# Fitting a minibinder to a mixed surface on PurS

How should a binder cover a surface that is neither clearly oily nor clearly polar? This site mixed aliphatic and aromatic side chains with charged ones, and with threonines, which offer both a hydroxyl and a methyl group. The target was PurS, a subunit of phosphoribosylformylglycinamidine synthase, from a Candidatus Woesearchaeota archaeon. Every structure and binding change here was a model's prediction, not an observation.

The target: MPAKTVEMIVSLKVPDTTAITALQTLQKIGFSKIRNVGRYDYYKFSIEGNEEKFRSQICKADILVNANKHAYTFSIPRENNIKILVKNINDDGSIILATLKNRLGFKNIEKIEKGTLWSLTIEADEKEAGKIADKAAKELLVNENYQEYKILGD

The starting 68-residue binder: QDDEDLFQFLLKMFKALKKKMKKKRKKKGGGDDEIESFFMKLFRVLQNNDDDFEEKFEKLMQEFLSIN

Computed backbone of the complex, before any changes:
Amino acid sequence: MPAKTVEMIVSLKVPDTTAITALQTLQKIGFSKIRNVGRYDYYKFSIEGNEEKFRSQICKADILVNANKHAYTFSIPRENNIKILVKNINDDGSIILATLKNRLGFKNIEKIEKGTLWSLTIEADEKEAGKIADKAAKELLVNENYQEYKILGD
Amino acid sequence: QDDEDLFQFLLKMFKALKKKMKKKRKKKGGGDDEIESFFMKLFRVLQNNDDDFEEKFEKLMQEFLSIN
Repeated sequence: MPAKTVEMIVSLKVPDTTAITALQTLQKIGFSKIRNVGRYDYYKFSIEGNEEKFRSQICKADILVNANKHAYTFSIPRENNIKILVKNINDDGSIILATLKNRLGFKNIEKIEKGTLWSLTIEADEKEAGKIADKAAKELLVNENYQEYKILGD
Repeated sequence: QDDEDLFQFLLKMFKALKKKMKKKRKKKGGGDDEIESFFMKLFRVLQNNDDDFEEKFEKLMQEFLSIN
């Protein structure tokens, strides 16, 4: 029985001060072409069973989504921007998985991956924007001692 | 884990700004006591690790960035 995957991203409903400060810092240290920074919590679930039913249930898990503070979506935003997924190298998601299965009743989750999705709006062509994003990740957004990153493809 | 990741991100942000400001000071031929005092304030916020250290750090950073 093949496992199915569901991706969910979560953001603040109000302006994200961490993202705002990250933008200002990047511009100050030399990234003048970066015009905006978005930040999302990222989750990827490997599940057994119906994906649509799972989506309707997982968005209600308050350890992932606080309905008062957060917005969520099951699709990565389709903006003209570069996405950088940052993940902790040795984080297998076991703590969140245990909570979802044992306390919240999500028995059908096999695995969880989690990370931070950064969305950069860059005033450059695609090739140059990719280079700027990679450099910004290395200089600020990623702590390479314990994190890895991937620029999500176009 | 999320708190530790945020702490490490803010620390990296602090180090990147400090490095950039050191280059600016070297170019101008001297230290700026106000800039160094400001970085000491940021560092103390990280060391205190109060419940609201993220908010305090980001407010101080935005003040610094608005001036410089």

The binder faced the site with its first and third helices. Each mutant was built from the best design so far, which we will call the incumbent, and compared with it.

## F9I+M13R

We began with F9I+M13R, which made the binder less sticky in the prediction. Binder F9 had rested against target T18, W118 and L141, and binder M13 against target T21, T25 and L140. The mutant could not be placed reliably. Losing the ring or burying a charge might each have been responsible, and we kept neither change.

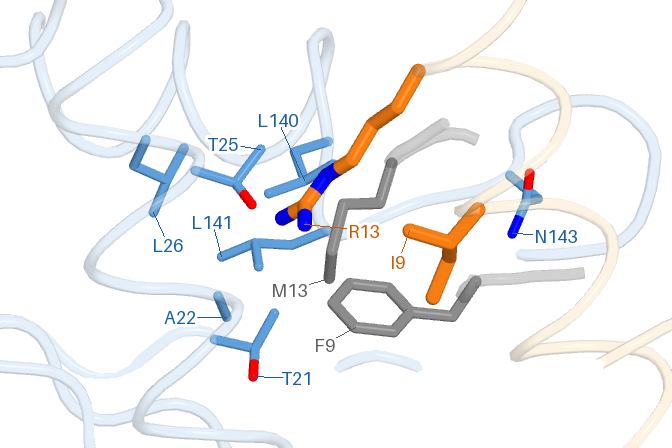
F9I+M13R overlaid on the earlier pose near target T21, T25, L140 and L141, with old side chains gray, new ones orange and target residues blue. In every panel, a dashed line is a polar contact in that particular model; the text follows the consensus of the predictions, so the two can differ.

## Q8F

The Q8F mutant was also predicted to be a weaker binder than the incumbent. Binder Q8 had lain against target Y146, and two aromatic rings can pair well. But the modelled arrangement became uncertain, leaving no evidence of such pairing. Glutamine stayed.

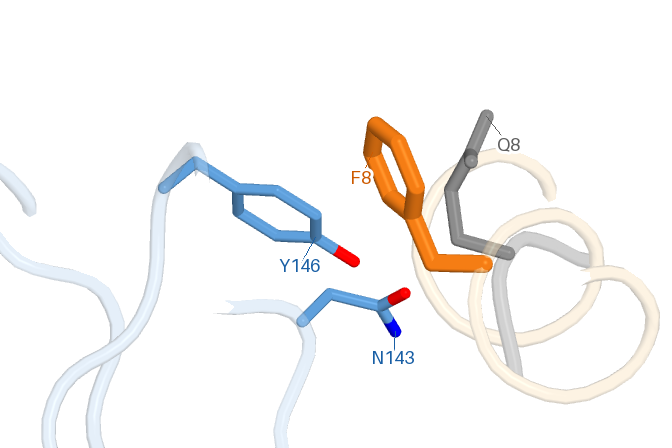
Q8F overlaid on the earlier pose, beside target N143 and Y146.

## L17M

Under L17M, computed binding was worse. Binder L17 had leaned on target T25 and K28, whereas the mutant had no dependable placement. Perhaps branched leucine held its shape better than flexible methionine. We retained leucine.

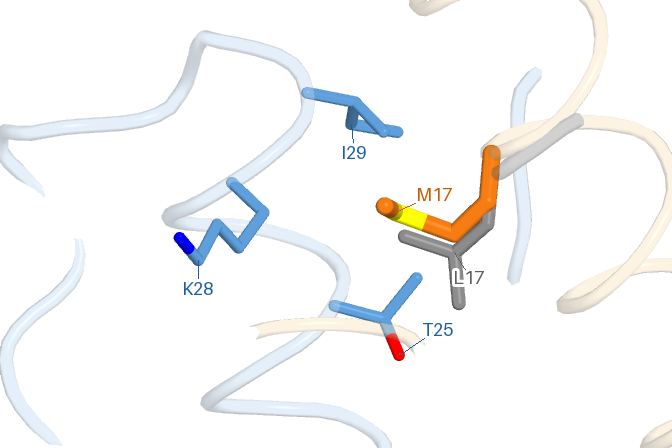
L17M with target T25, K28 and I29.

## L42M

L42M made the binder stickier, according to the model, and the mutant became the incumbent. Neither side chain at this position in the binder's second helix touched the target consistently. The contacts did not explain the gain, though an effect on the binder's own fold was possible.

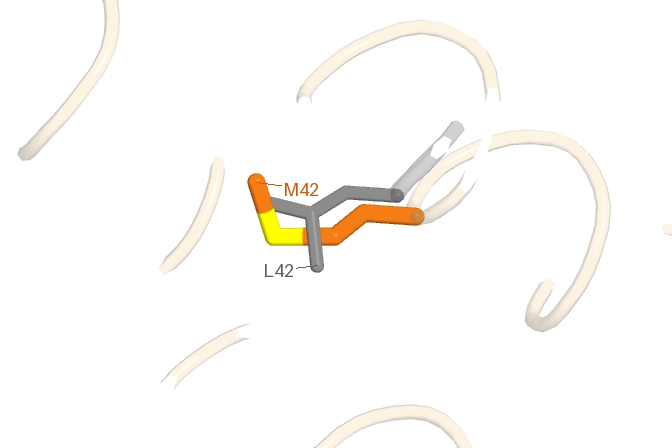
L42M, with no target residue close enough to draw.

## M13W

The M13W mutant was expected to bind far more weakly and was discarded. Binder M13 had fitted among target T21, T25 and L140, but with tryptophan no trustworthy complex emerged. A broad, rigid ring was probably too much for the space that a slender chain had occupied.

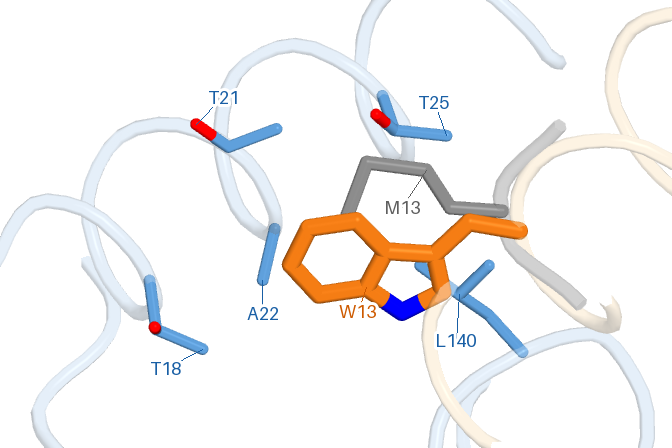
M13W among target T18, T21, A22, T25 and L140.

## E58L

Under E58L, predicted binding was far better, giving us a new incumbent. Binder E58, in the third helix, had touched and hydrogen-bonded to target T17 and T18. Leucine gave up those bonds, lay against both threonines and reached target T21 too, although binder L17 lost touch with target T25.

Why would giving up hydrogen bonds help? A carboxylate pays dearly to shed its water, and covering the threonines' methyl groups with hydrocarbon was plausibly the better bargain.

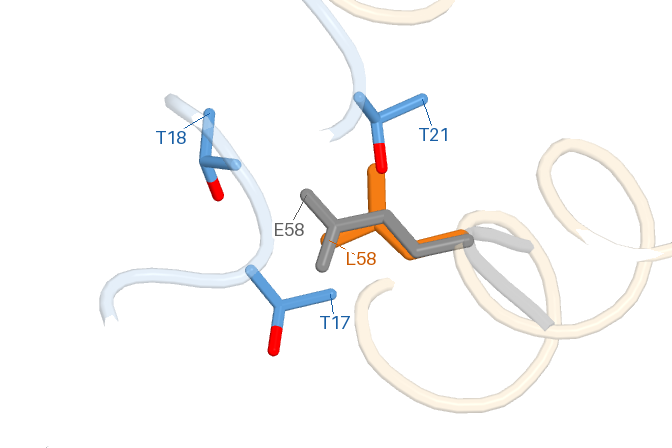
E58L against target T17, T18 and T21.

## K12L

K12L left the modelled binder less sticky, so lysine stayed. Binder K12 had laid its chain against target L140 while hydrogen-bonding to the backbone of target K138 and V142. Leucine touched target L140 and N143 but could not make those bonds, and binder M13 lost contact with target T25. This position seemed to need a polar tip as well as an oily stem.

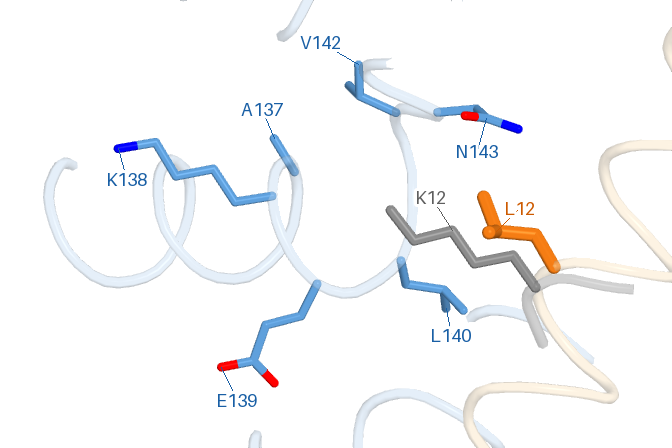
K12L near target K138, L140, V142 and N143.

## L58M

The L58M mutant was the weaker binder by prediction, and we kept leucine. Methionine touched the same target residues, T17, T18 and T21. Binder K12 even gained contact with target E139, and binder E54 a hydrogen bond to target T18. The contacts therefore did not account for the loss, although methionine's flexibility might have carried a cost.

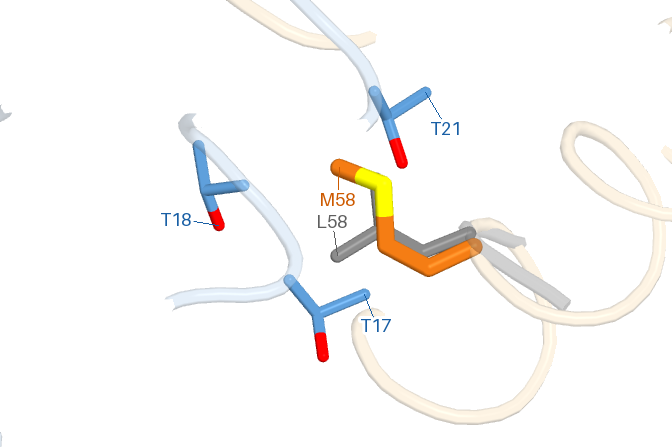
L58M against target T17, T18 and T21.

## A16K

Under A16K, computed binding was far worse, and the change was dropped. Binder A16 had just grazed target I29 and L140, while the lysine mutant found no reliable position. A long, charged side chain probably had no comfortable place beside those hydrophobic neighbours.

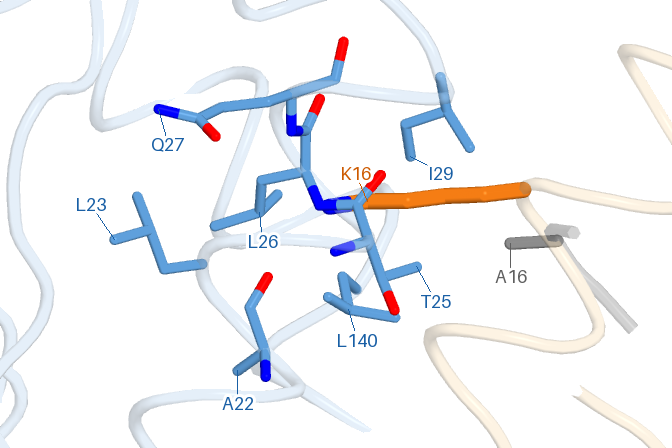
A16K overlaid on the earlier pose, near target T25, L26, I29 and L140.

## M13N

M13N made the binder far less sticky in the model and was set aside. Once again, replacing the methionine that met target T21, T25 and L140 left the complex uncertain. Short, polar asparagine had now fared as poorly as bulky tryptophan, suggesting that both fit and hydrophobicity mattered.

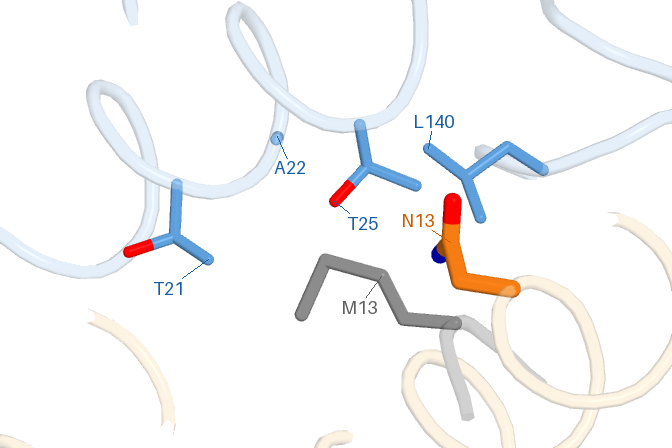
M13N overlaid on the earlier pose, near target T21, A22, T25 and L140.

## D5F+A16G+L58R+L65F

The D5F+A16G+L58R+L65F mutant was predicted to be far weaker and was not kept. Binder D5 had hydrogen-bonded to target N88 and Y146, and binder A16 had brushed target I29 and L140. Binder L58 had covered the target's threonines, and binder L65 had met target Q24 and K28.

The mutant could not be positioned with confidence. It removed hydrogen-bonding groups, put glycine in a helix, added charge and enlarged a side chain, so we could not single out a cause.

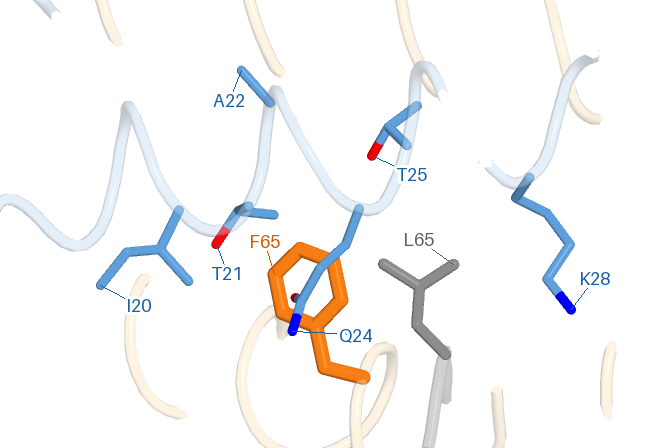
L65F from this mutant, overlaid on the earlier pose near target T21, Q24, T25 and K28.

## L65W

Under L65W, expected binding was far worse, so leucine remained. Tryptophan preserved leucine's contacts with target Q24 and K28, added a hydrogen bond to that glutamine and reached target T25. Contacts also appeared elsewhere, including binder L17 with target T25. None of this explained the loss, and it showed that extra contacts need not mean a better design.

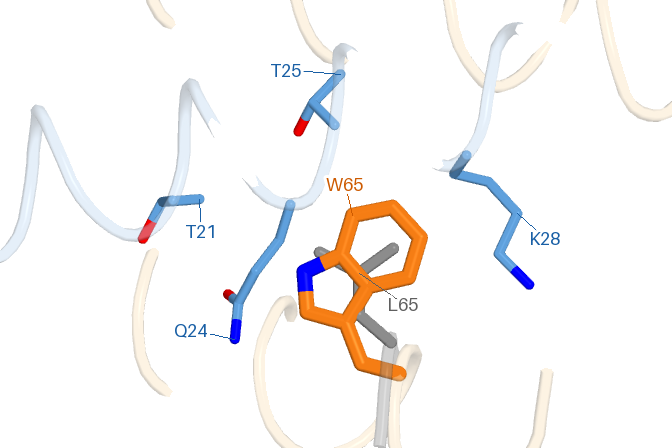
L65W beside target T21, Q24, T25 and K28.

## A16V+K20Y

A16V+K20Y rendered the binder stickier in the prediction, and both changes entered the incumbent. Binder V16 settled against target I29 and L140, which alanine had only skimmed. Binder Y20 kept lysine's contact with target I29, lay along target K28 and hydrogen-bonded to its backbone, while binder L17 lost touch with that residue. Fuller coverage of this hydrophobic patch was a plausible reason, but we could not divide the credit.

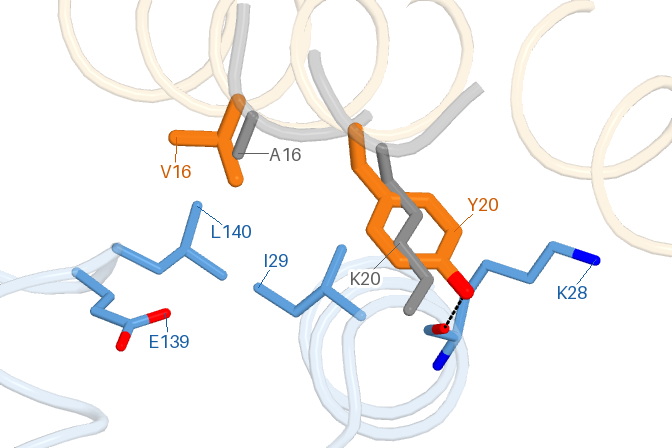
A16V+K20Y with target K28, I29, E139 and L140.

## K18V+D32T+F39K+K59G

The K18V+D32T+F39K+K59G mutant was computed to be the stronger binder and became the incumbent. None of these binder positions made lasting contact with the target, before or after. The interface offered no explanation, and no single change could be credited.

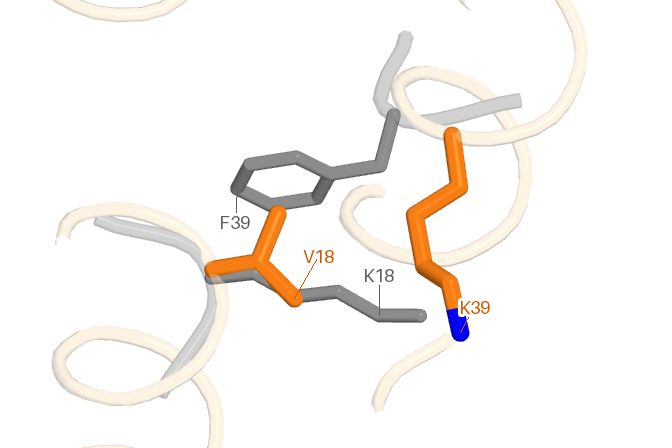
K18V and F39K from this mutant, with no target residue close enough to draw.

## M21Q

Under M21Q, predicted binding was essentially unaffected, and the incumbent stood. Both methionine and glutamine only brushed target K28, which probably made their chemistry unimportant. A new hydrogen bond from the backbone of binder Q1 to target D41 brought no evident benefit.

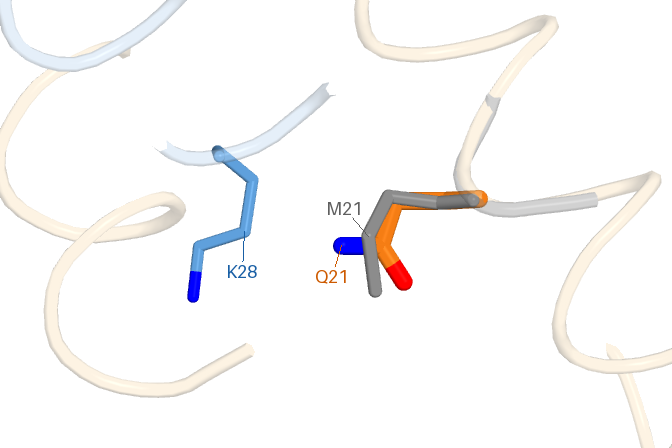
M21Q beside target K28.

## D5I+L58G+L65E+N68R

D5I+L58G+L65E+N68R made the modelled binder far less sticky, and we dropped it. Binder I5 traded a hydrogen bond to target N88 for nonpolar contact with target N88 and G115. Binder G58 abandoned most of the threonine patch, just grazing target T21.

Binder E65 replaced leucine's contacts with a salt bridge to target K28, but binder R68 lost the backbone hydrogen bond that asparagine had made to that lysine. Binder Q62 also let go of target T21. A loosened third helix was a reasonable inference, though no change was isolated.

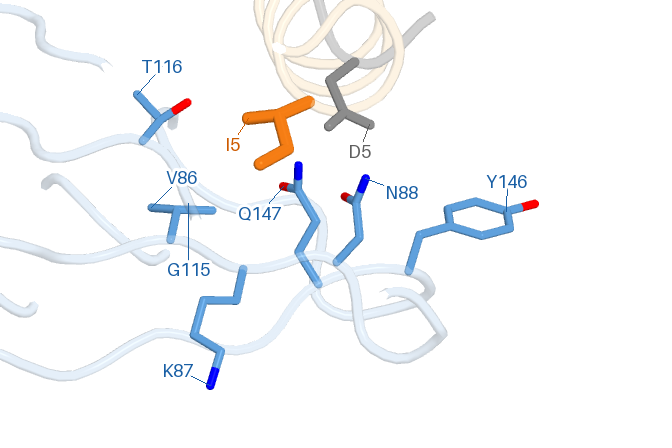
D5I from this mutant, near target N88, G115, T116 and Y146.

## R25A+K41E

The R25A+K41E mutant was predicted to be neither appreciably stronger nor weaker, so it was not adopted. Neither binder position engaged the target steadily in either design, which may explain why this shift in charge mattered so little.

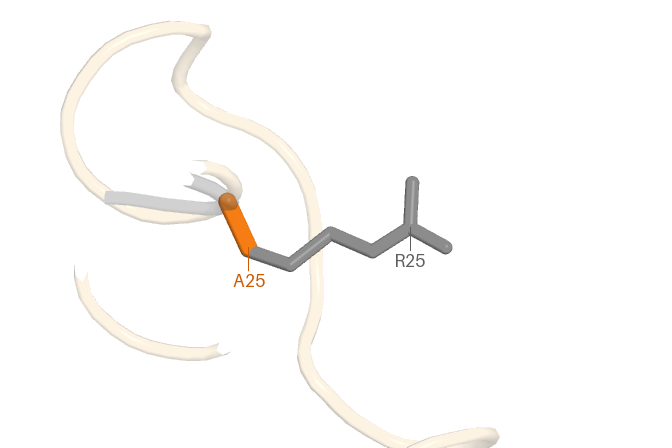
R25A from this mutant, with no target residue close enough to draw.

## F9Y+Y20F+L58I+N68Q

Under F9Y+Y20F+L58I+N68Q, computed binding was far worse, and the incumbent stayed. Binder Y9 hydrogen-bonded to target T116 and still met target W118, but lost phenylalanine's contacts with target T18, A22, L140 and L141. Binder F20 kept its place against target K28 and I29 without the hydrogen bond. Binder I58 only skimmed the threonines.

Binder Q68 lost its hold on target K28, although the backbones of binder L65 and I67 now bonded to it. Each change looked conservative, yet together they seemed to spoil the fit.

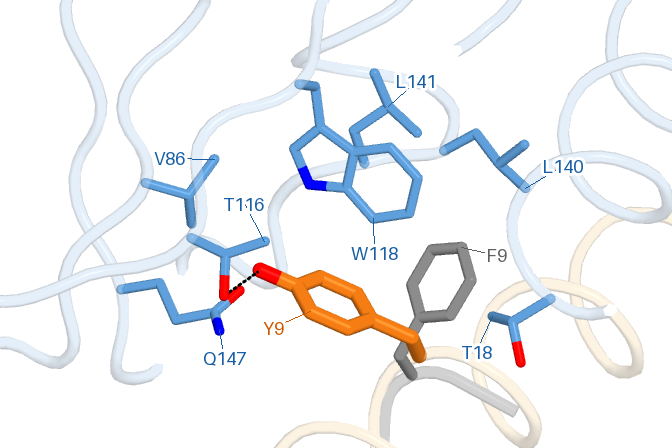
F9Y from this mutant, near target T18, T116, W118, L140 and L141.

## The design and its lessons

The overall best design carried A16V+K18V+K20Y+D32T+F39K+L42M+E58L+K59G. It had a confidently modelled interface and was predicted to bind far better than the start.

Its sequence: QDDEDLFQFLLKMFKVLVKYMKKKRKKKGGGTDEIESFKMKMFRVLQNNDDDFEEKFLGLMQEFLSIN

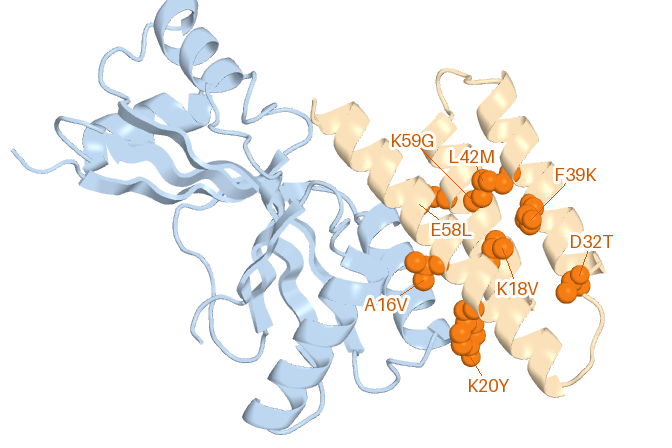
The final complex, with the target pale blue, the binder pale orange and side chains that differ from the start as orange spheres.

So what did this target want? The predictions favored well-fitted hydrophobic side chains at the centre. On the binder's first helix, F9 met target T18, A22, W118, L140 and L141, while flexible M13 lay among target T21, A22, T25 and L140. Binder V16 and Y20, favored as a pair, covered target I29. On the third helix, leucine at 58 over target T17, T18 and T21 gave the clearest gain, and leucine at 65 suited target Q24 and K28.

The predictions also favored keeping binder Q8, L17 and especially the dual chemistry of K12, with its polar tip at the target backbone. Binder D5, Q62 and N68 supplied further hydrogen bonds, to target N88, T21 and K28 respectively, though their value was never tested alone.

The things to avoid, by these predictions, were tryptophan at binder 13 or 65, asparagine at 13, lysine at 16, and glutamate or methionine at 58. Above all, the model favored side chains of the right shape and polarity over those that merely added contacts.